The target is the type II toxin-antitoxin system RelE/ParE family toxin from Acetobacterium wieringae.

Target sequence: MYKIEFYCDQNGKEPVLQYLEELACKNDKDSRIKLNKIRDYMKILKEHGTRAGEPYVKHIEGEIWELRPLRDRILFVGWDGNRFIWSYVKI

Starting binder sequence: QNYFRFLIRSGKGEKQFERLEREIAKAKSFDEVLDVVERFARELGLSPGKAVAYFIMLLVQAPDADRPETQARAAWRAFQEVAREQQ

Predicted complex (target, then binder):
Amino acid sequence: MYKIEFYCDQNGKEPVLQYLEELACKNDKDSRIKLNKIRDYMKILKEHGTRAGEPYVKHIEGEIWELRPLRDRILFVGWDGNRFIWSYVKI
Amino acid sequence: QNYFRFLIRSGKGEKQFERLEREIAKAKSFDEVLDVVERFARELGLSPGKAVAYFIMLLVQAPDADRPETQARAAWRAFQEVAREQQ
């Protein structure tokens, strides 16, 4: 089982946390569906890593991978085979 | 400043945690678990949106994330994080 960590920038901001907070604060039907899917895909990443393959994850470049819950794209970096760092949300 | 900190200082946190765990155990989907977390945060004087966000991040990092006990602990920790930010 892989460890998931979240990127925190030099100002203390965490892009994934900010995105999750935006979804939770909107509290509409689409935002709630995204929260549930993000949780589901994170579980898949924890259990299988990048071997989960499409449609869950996609290799982008070098050590950069992308988690694809629905239309959201969350970039992450494979570090040492045991840990993923989530750093950016692309819509 | 918020009811959650009052609860902890008064020694009544365990009773509220047990209620949280029971309500989470009744949930039939993750969406219903999110509803419980929102309601509890609101009752405790905490931002529901922040509580849900911290809850998901903490739960993703926890082993056995499907167990009600694990979900309750993640939610309780999320309340602690939000309460600290709100002071």

All structures and binding effects described here come from prediction, not measurement.

Is the binder edit F30Y predicted to enhance affinity, harm it, or leave it alone? It harms it greatly. F30, in the binder's third helix, rests against the target's R39. Tyrosine adds only a hydroxyl, yet no reliable complex emerges. There may be no room or partner for that polar group, though the contacts do not show why.

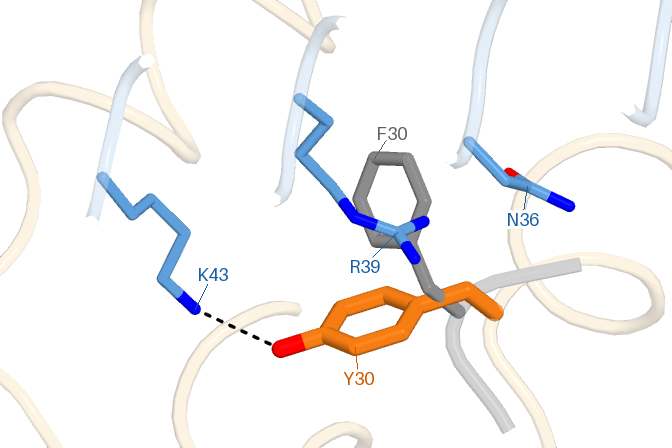
F30Y is shown near target N36, R39 and K43, with the old side chain gray, the new one orange and target residues blue. The close-ups each come from a single predicted structure, whose polar contacts are dashed; the text follows the consensus of the predictions, so the two can differ.

Does D31A+V60Q sacrifice predicted binding strength? Yes, heavily, and the binder's placement becomes uncertain. D31 forms a salt bridge with target R32 and a hydrogen bond with N36, which alanine's side chain cannot do. V60, in the fourth helix, lies against the target's nonpolar I4 and M42, probably a poor setting for an amide. Either edit could be responsible.

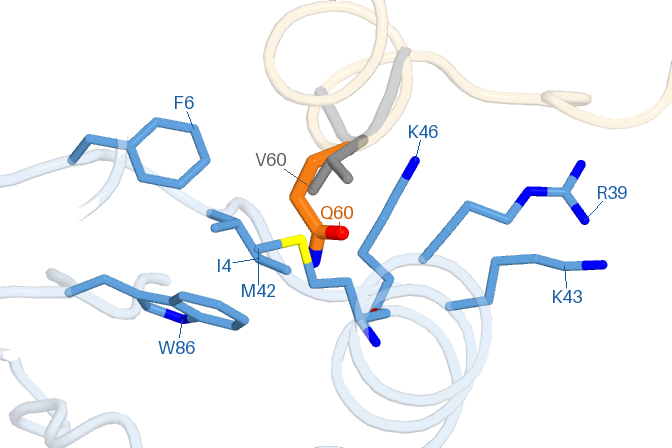
V60Q is overlaid on the earlier design's pose, near target I4, F6, M42 and K46.

Can you tell me whether A53S improves or worsens modelled binding? It worsens it sharply, leaving no dependable pose. A53, in the fourth helix, nestles against target L20 and E21. Serine is more polar and less favorable in a helix, and either property might matter.

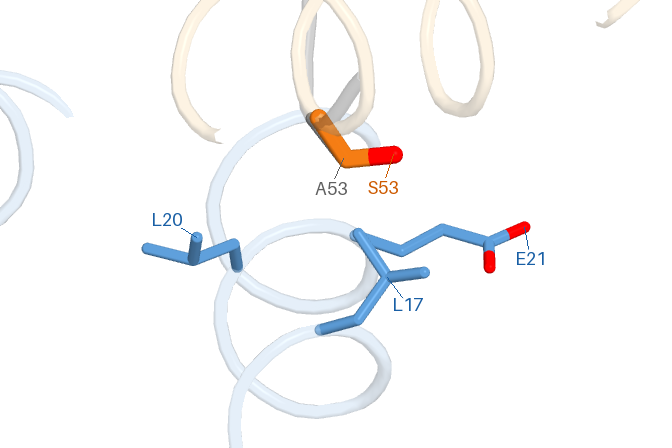
A53S is shown with target L17, L20 and E21.

Should G49F+V60E bind more strongly than the baseline, still the starting design, or more weakly? Far more weakly, with no trustworthy complex predicted. G49 only grazes target E21, A24 and C25, but a ring may not fit there, while E60 would bring a charge beside target I4 and M42. The two effects cannot be separated.

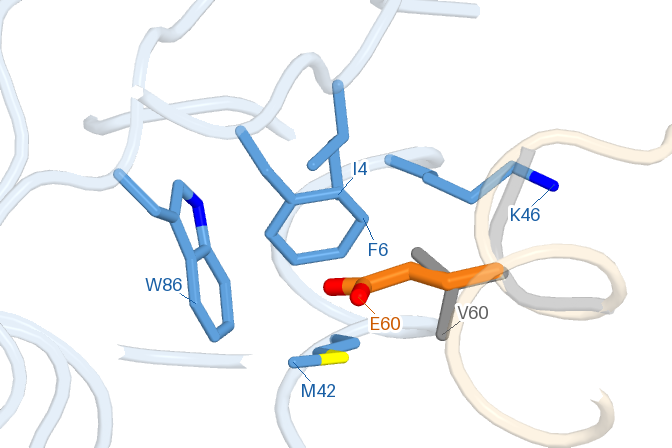
V60E is overlaid on the earlier design's pose, near target I4, F6, M42 and K46.

How would you classify the computed effect of Y54R+A62E on affinity? Enhancing, and this candidate becomes the baseline. R54 leans on target L17 as the tyrosine did, and E62, in the loop after the fourth helix, keeps the backbone hydrogen bond to target K46. Elsewhere, binder E38 gains a hydrogen bond to target N27, and V60 reaches target F6. The new charges may suit the target's nearby acidic and basic residues, but neither makes a salt bridge, and neither edit can be credited alone.

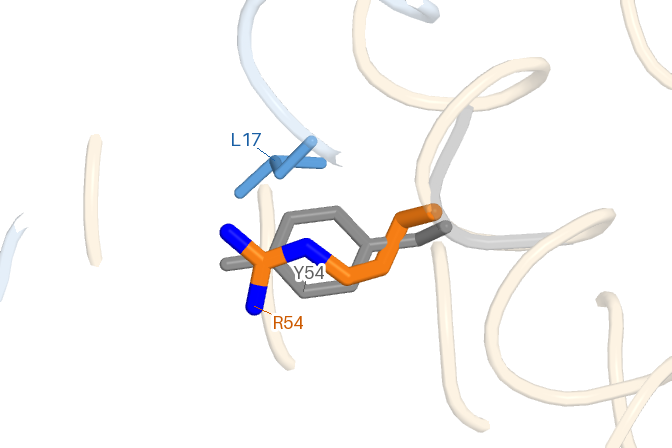
Y54R is shown beside target L17.

Does D66W cost predicted binding strength? Yes, it does. The loop residue D66 forms salt bridges with target R39 and K43, whereas tryptophan merely brushes R39. Binder F30 picks up contact with target N36, but that apparently cannot replace the charge pairing.

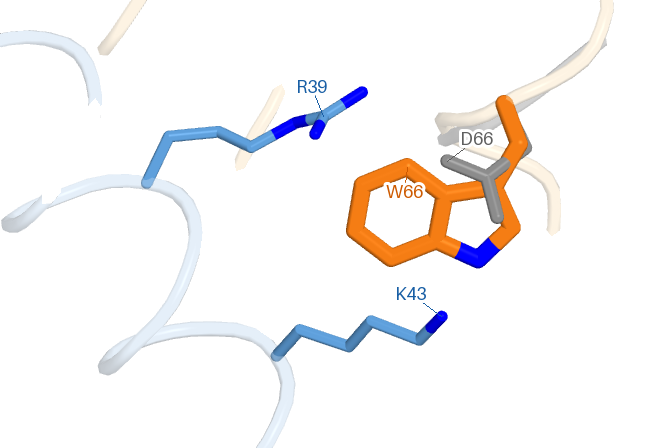
D66W is shown with target R39 and K43.

Does M57Q improve or worsen modelled binding? Neither; it looks neutral, and the baseline stays. M57, in the fourth helix, touches target F6, L17 and L20. Glutamine keeps F6 and L17, gives up L20 and hydrogen bonds to target E14. Packing shifts elsewhere, and binder Q61 loses its hydrogen bond to the target's I4 backbone, so gains and losses may cancel.

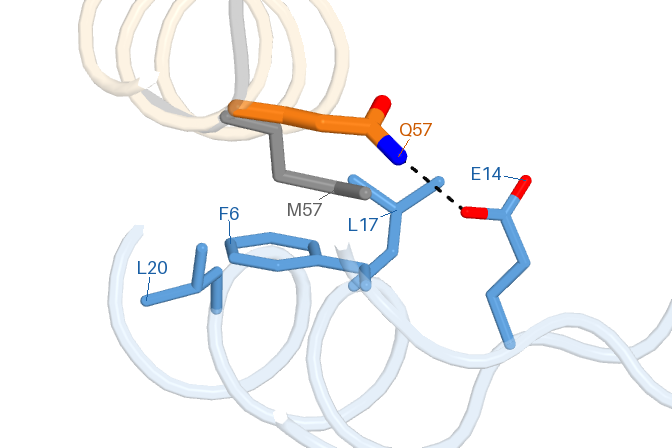
M57Q is shown with target F6, E14, L17 and L20.

Is the Q71H candidate predicted to be a stronger binder than the baseline, or a weaker one? It binds about equivalently and is not kept. Both side chains at this fifth-helix position only skim target R39, so the site probably contributes little.

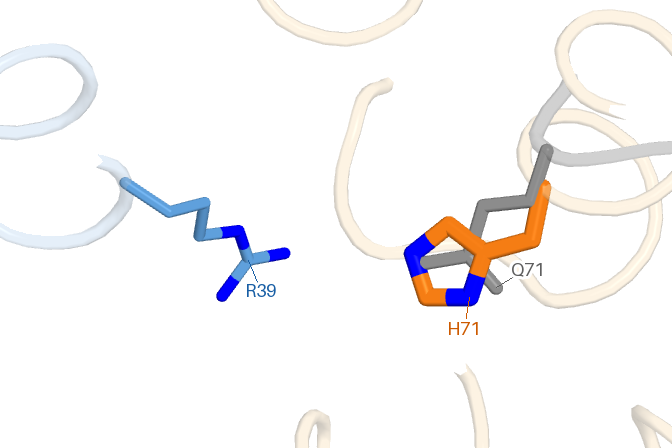
Q71H is shown near target R39.

Is the predicted effect of K50I+E62W enhancing, neutral or detrimental? Strongly detrimental, with no convincing docked structure. K50, early in the fourth helix, lies against the target's acidic E21, and E62 bonds through its backbone to the basic K46. Both edits put hydrophobic groups beside target charges, a plausible problem, though their shares are unknown.

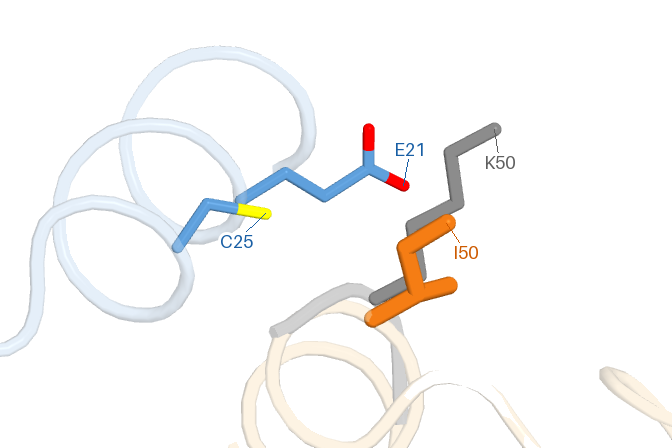
K50I is shown with target E21 and C25.

Does L34Q+Q61P give up computed binding strength? Yes, binding weakens. In the third helix, Q34 still rests on target R32 as leucine did. At the end of the fourth, proline loses Q61's hydrogen bond to the target's I4 backbone and makes only faint contact. Binder D31's backbone bond to N36, I56's packing on L35 and D66's salt bridge with R39 also go. Proline may distort the helix end, but it is not tested alone.

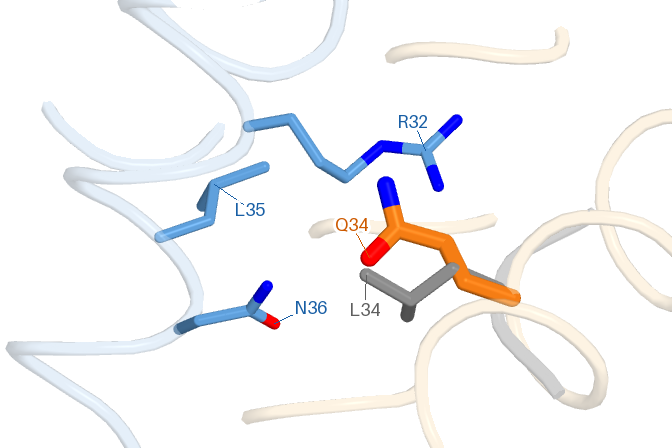
L34Q is shown with target R32, L35 and N36.

Can you tell whether V60A+A65I helps or hurts predicted binding? It helps, and both edits join the baseline. A60 keeps valine's contacts with target F6, M42 and K46 and also meets I4. In the loop, A65 hardly reaches the target, while I65 lies against K43 and K46. The smaller residue may let the helix settle closer as the larger one covers the lysines' hydrocarbon stems. Together they come out ahead, although binder K50, R54 and M57 lose packing on target E21, L17 and L20, respectively.

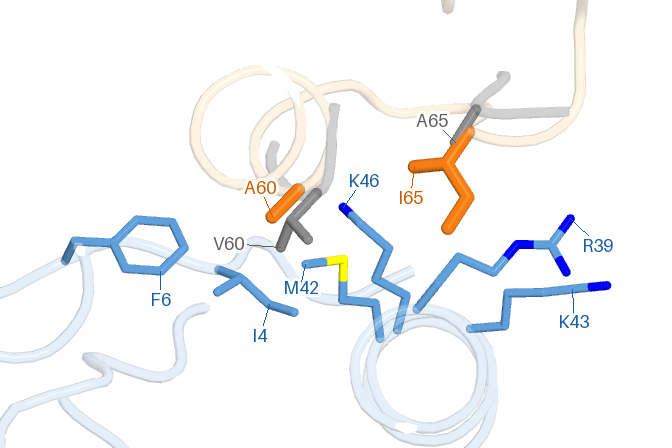
V60A+A65I is shown with target I4, F6, R39, M42, K43 and K46.

Which better describes K50R in the prediction, stronger than the baseline or weaker? Neither; it is about level and is not adopted. K50 now scarcely meets target E21 and C25, while arginine touches L17 and E21 and forms a salt bridge with the latter. Binder Q61 loses contact with target F6. An exposed salt bridge may bring little net gain, since water already satisfies both charges.

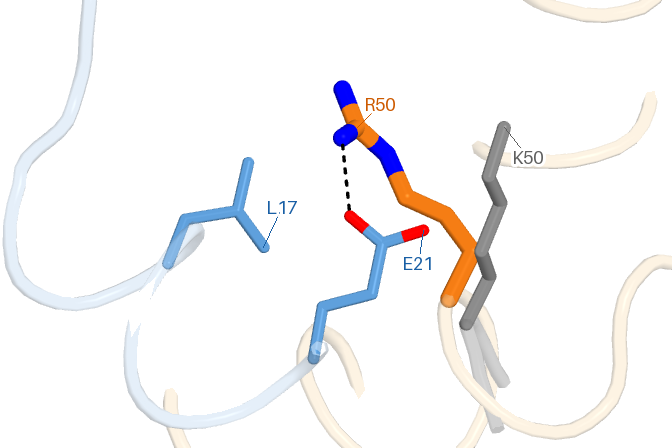
K50R is shown with target L17 and E21.

On the present baseline, how does M57Q affect predicted affinity? It enhances it, and the edit is carried forward. Glutamine again keeps target F6 and L17 and hydrogen bonds to E14, but this time methionine has no L20 contact to surrender. Binder A60 also gains a backbone-to-backbone hydrogen bond with target I4, although some packing on target F6 and L35 is lost. Since M57Q was neutral before V60A+A65I, its value appears to depend on that pair.

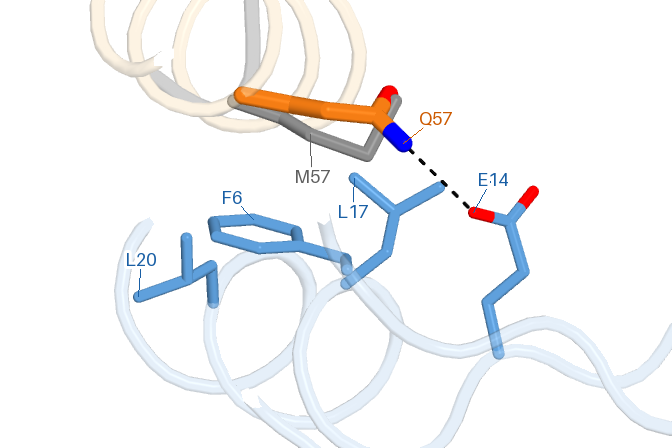
M57Q is shown with target F6, E14, L17 and L20.

Does A53F+E62I sacrifice modelled binding strength? Yes, some strength is lost. F53 adds target L17 to alanine's contacts with L20 and E21, and I62 retains the backbone bond to K46. Binder K50 gains a salt bridge with target E21, but Q57 loses F6 and its bond to E14, and I56 trades target L20 for L35. The ring may shift the helix, though removing E62's charge could also count.

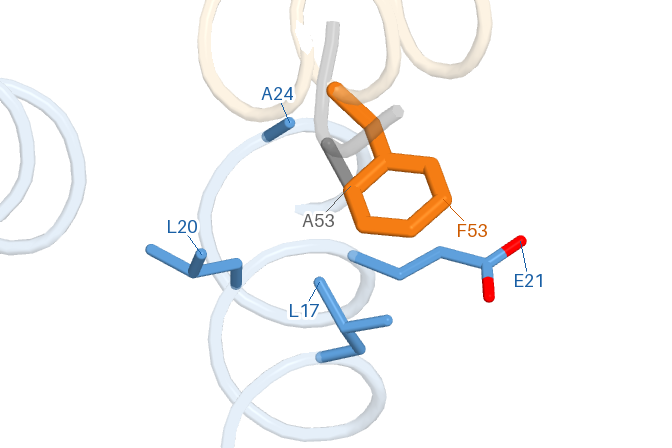
A53F is shown with target L17, L20, E21 and A24.

Is A53V+A60L expected to improve or worsen binding? It worsens it severely, and no pose is credible. Both alanines sit close to the target, A53 at L20 and E21, and A60 at I4 and M42 with backbone bonds to I4 and K46. Extra bulk at either could push the helix away, and valine is also a poorer helix former.

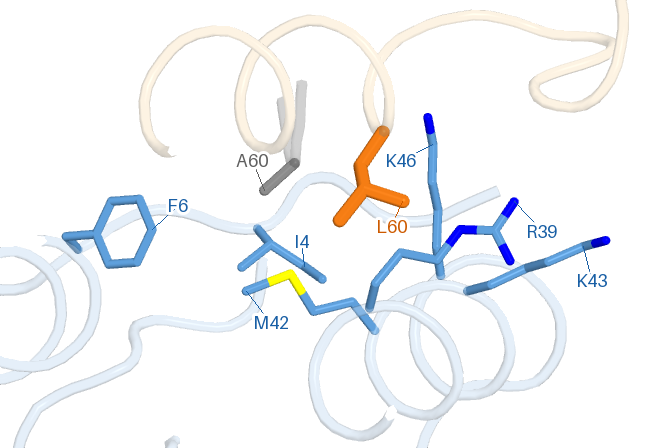
A60L is shown with target I4, F6, M42 and K46.

Would A53E+Q57E make a stronger or weaker predicted binder than the baseline? A much weaker one, without a reliable complex. E53 would bring a negative charge next to target E21, and E57 would replace the amide that bonds to target E14 with another acid. Repulsion at either site is a reasonable inference.

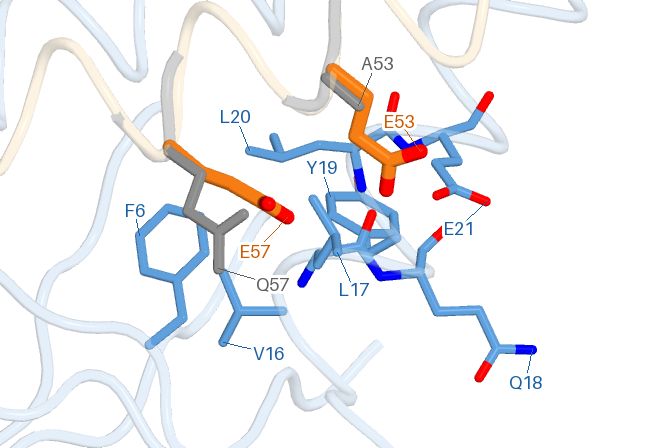
A53E+Q57E is overlaid on the earlier design's pose, near target F6, L17, L20 and E21.

Which design is best overall? The one carrying Y54R+M57Q+V60A+A62E+A65I, which is predicted to bind far better than the start, with a confidently modelled interface.

Final binder sequence: QNYFRFLIRSGKGEKQFERLEREIAKAKSFDEVLDVVERFARELGLSPGKAVARFIQLLAQEPDIDRPETQARAAWRAFQEVAREQQ

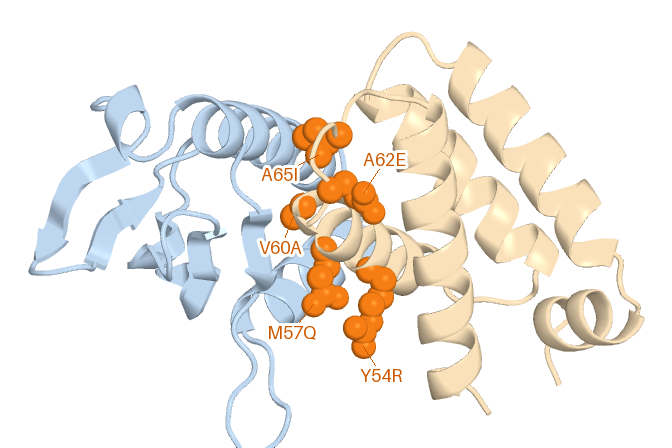
The final complex is shown with the target pale blue, the binder pale orange and side chains that differ from the start as orange spheres.

What does this target want from a binder? The predictions favor acidic side chains facing its basic residues: binder D31, D35 and E38 around target R32, and D66 at R39 and K43. Nearby, they favor F30 against target N36 and R39, and the nonpolar I65 across R39, M42, K43 and K46. Along the fourth helix, they favor alanine at 53 against target L20 and E21, and alanine at 60, whose backbone bonds to target I4 and K46. With A60 and I65 present, Q57 is preferred for reaching target E14. R54 and E62 are supported only as a pair, while K50R and Q71H make little difference.

The predictions disfavor a hydroxyl at binder position 30 or 53 and tryptophan in place of D66. On the weaker evidence of paired edits, they also argue against larger residues at 53, anything bigger than valine at 60, proline at 61, hydrophobic replacements for E62, and acids facing target E14 and E21.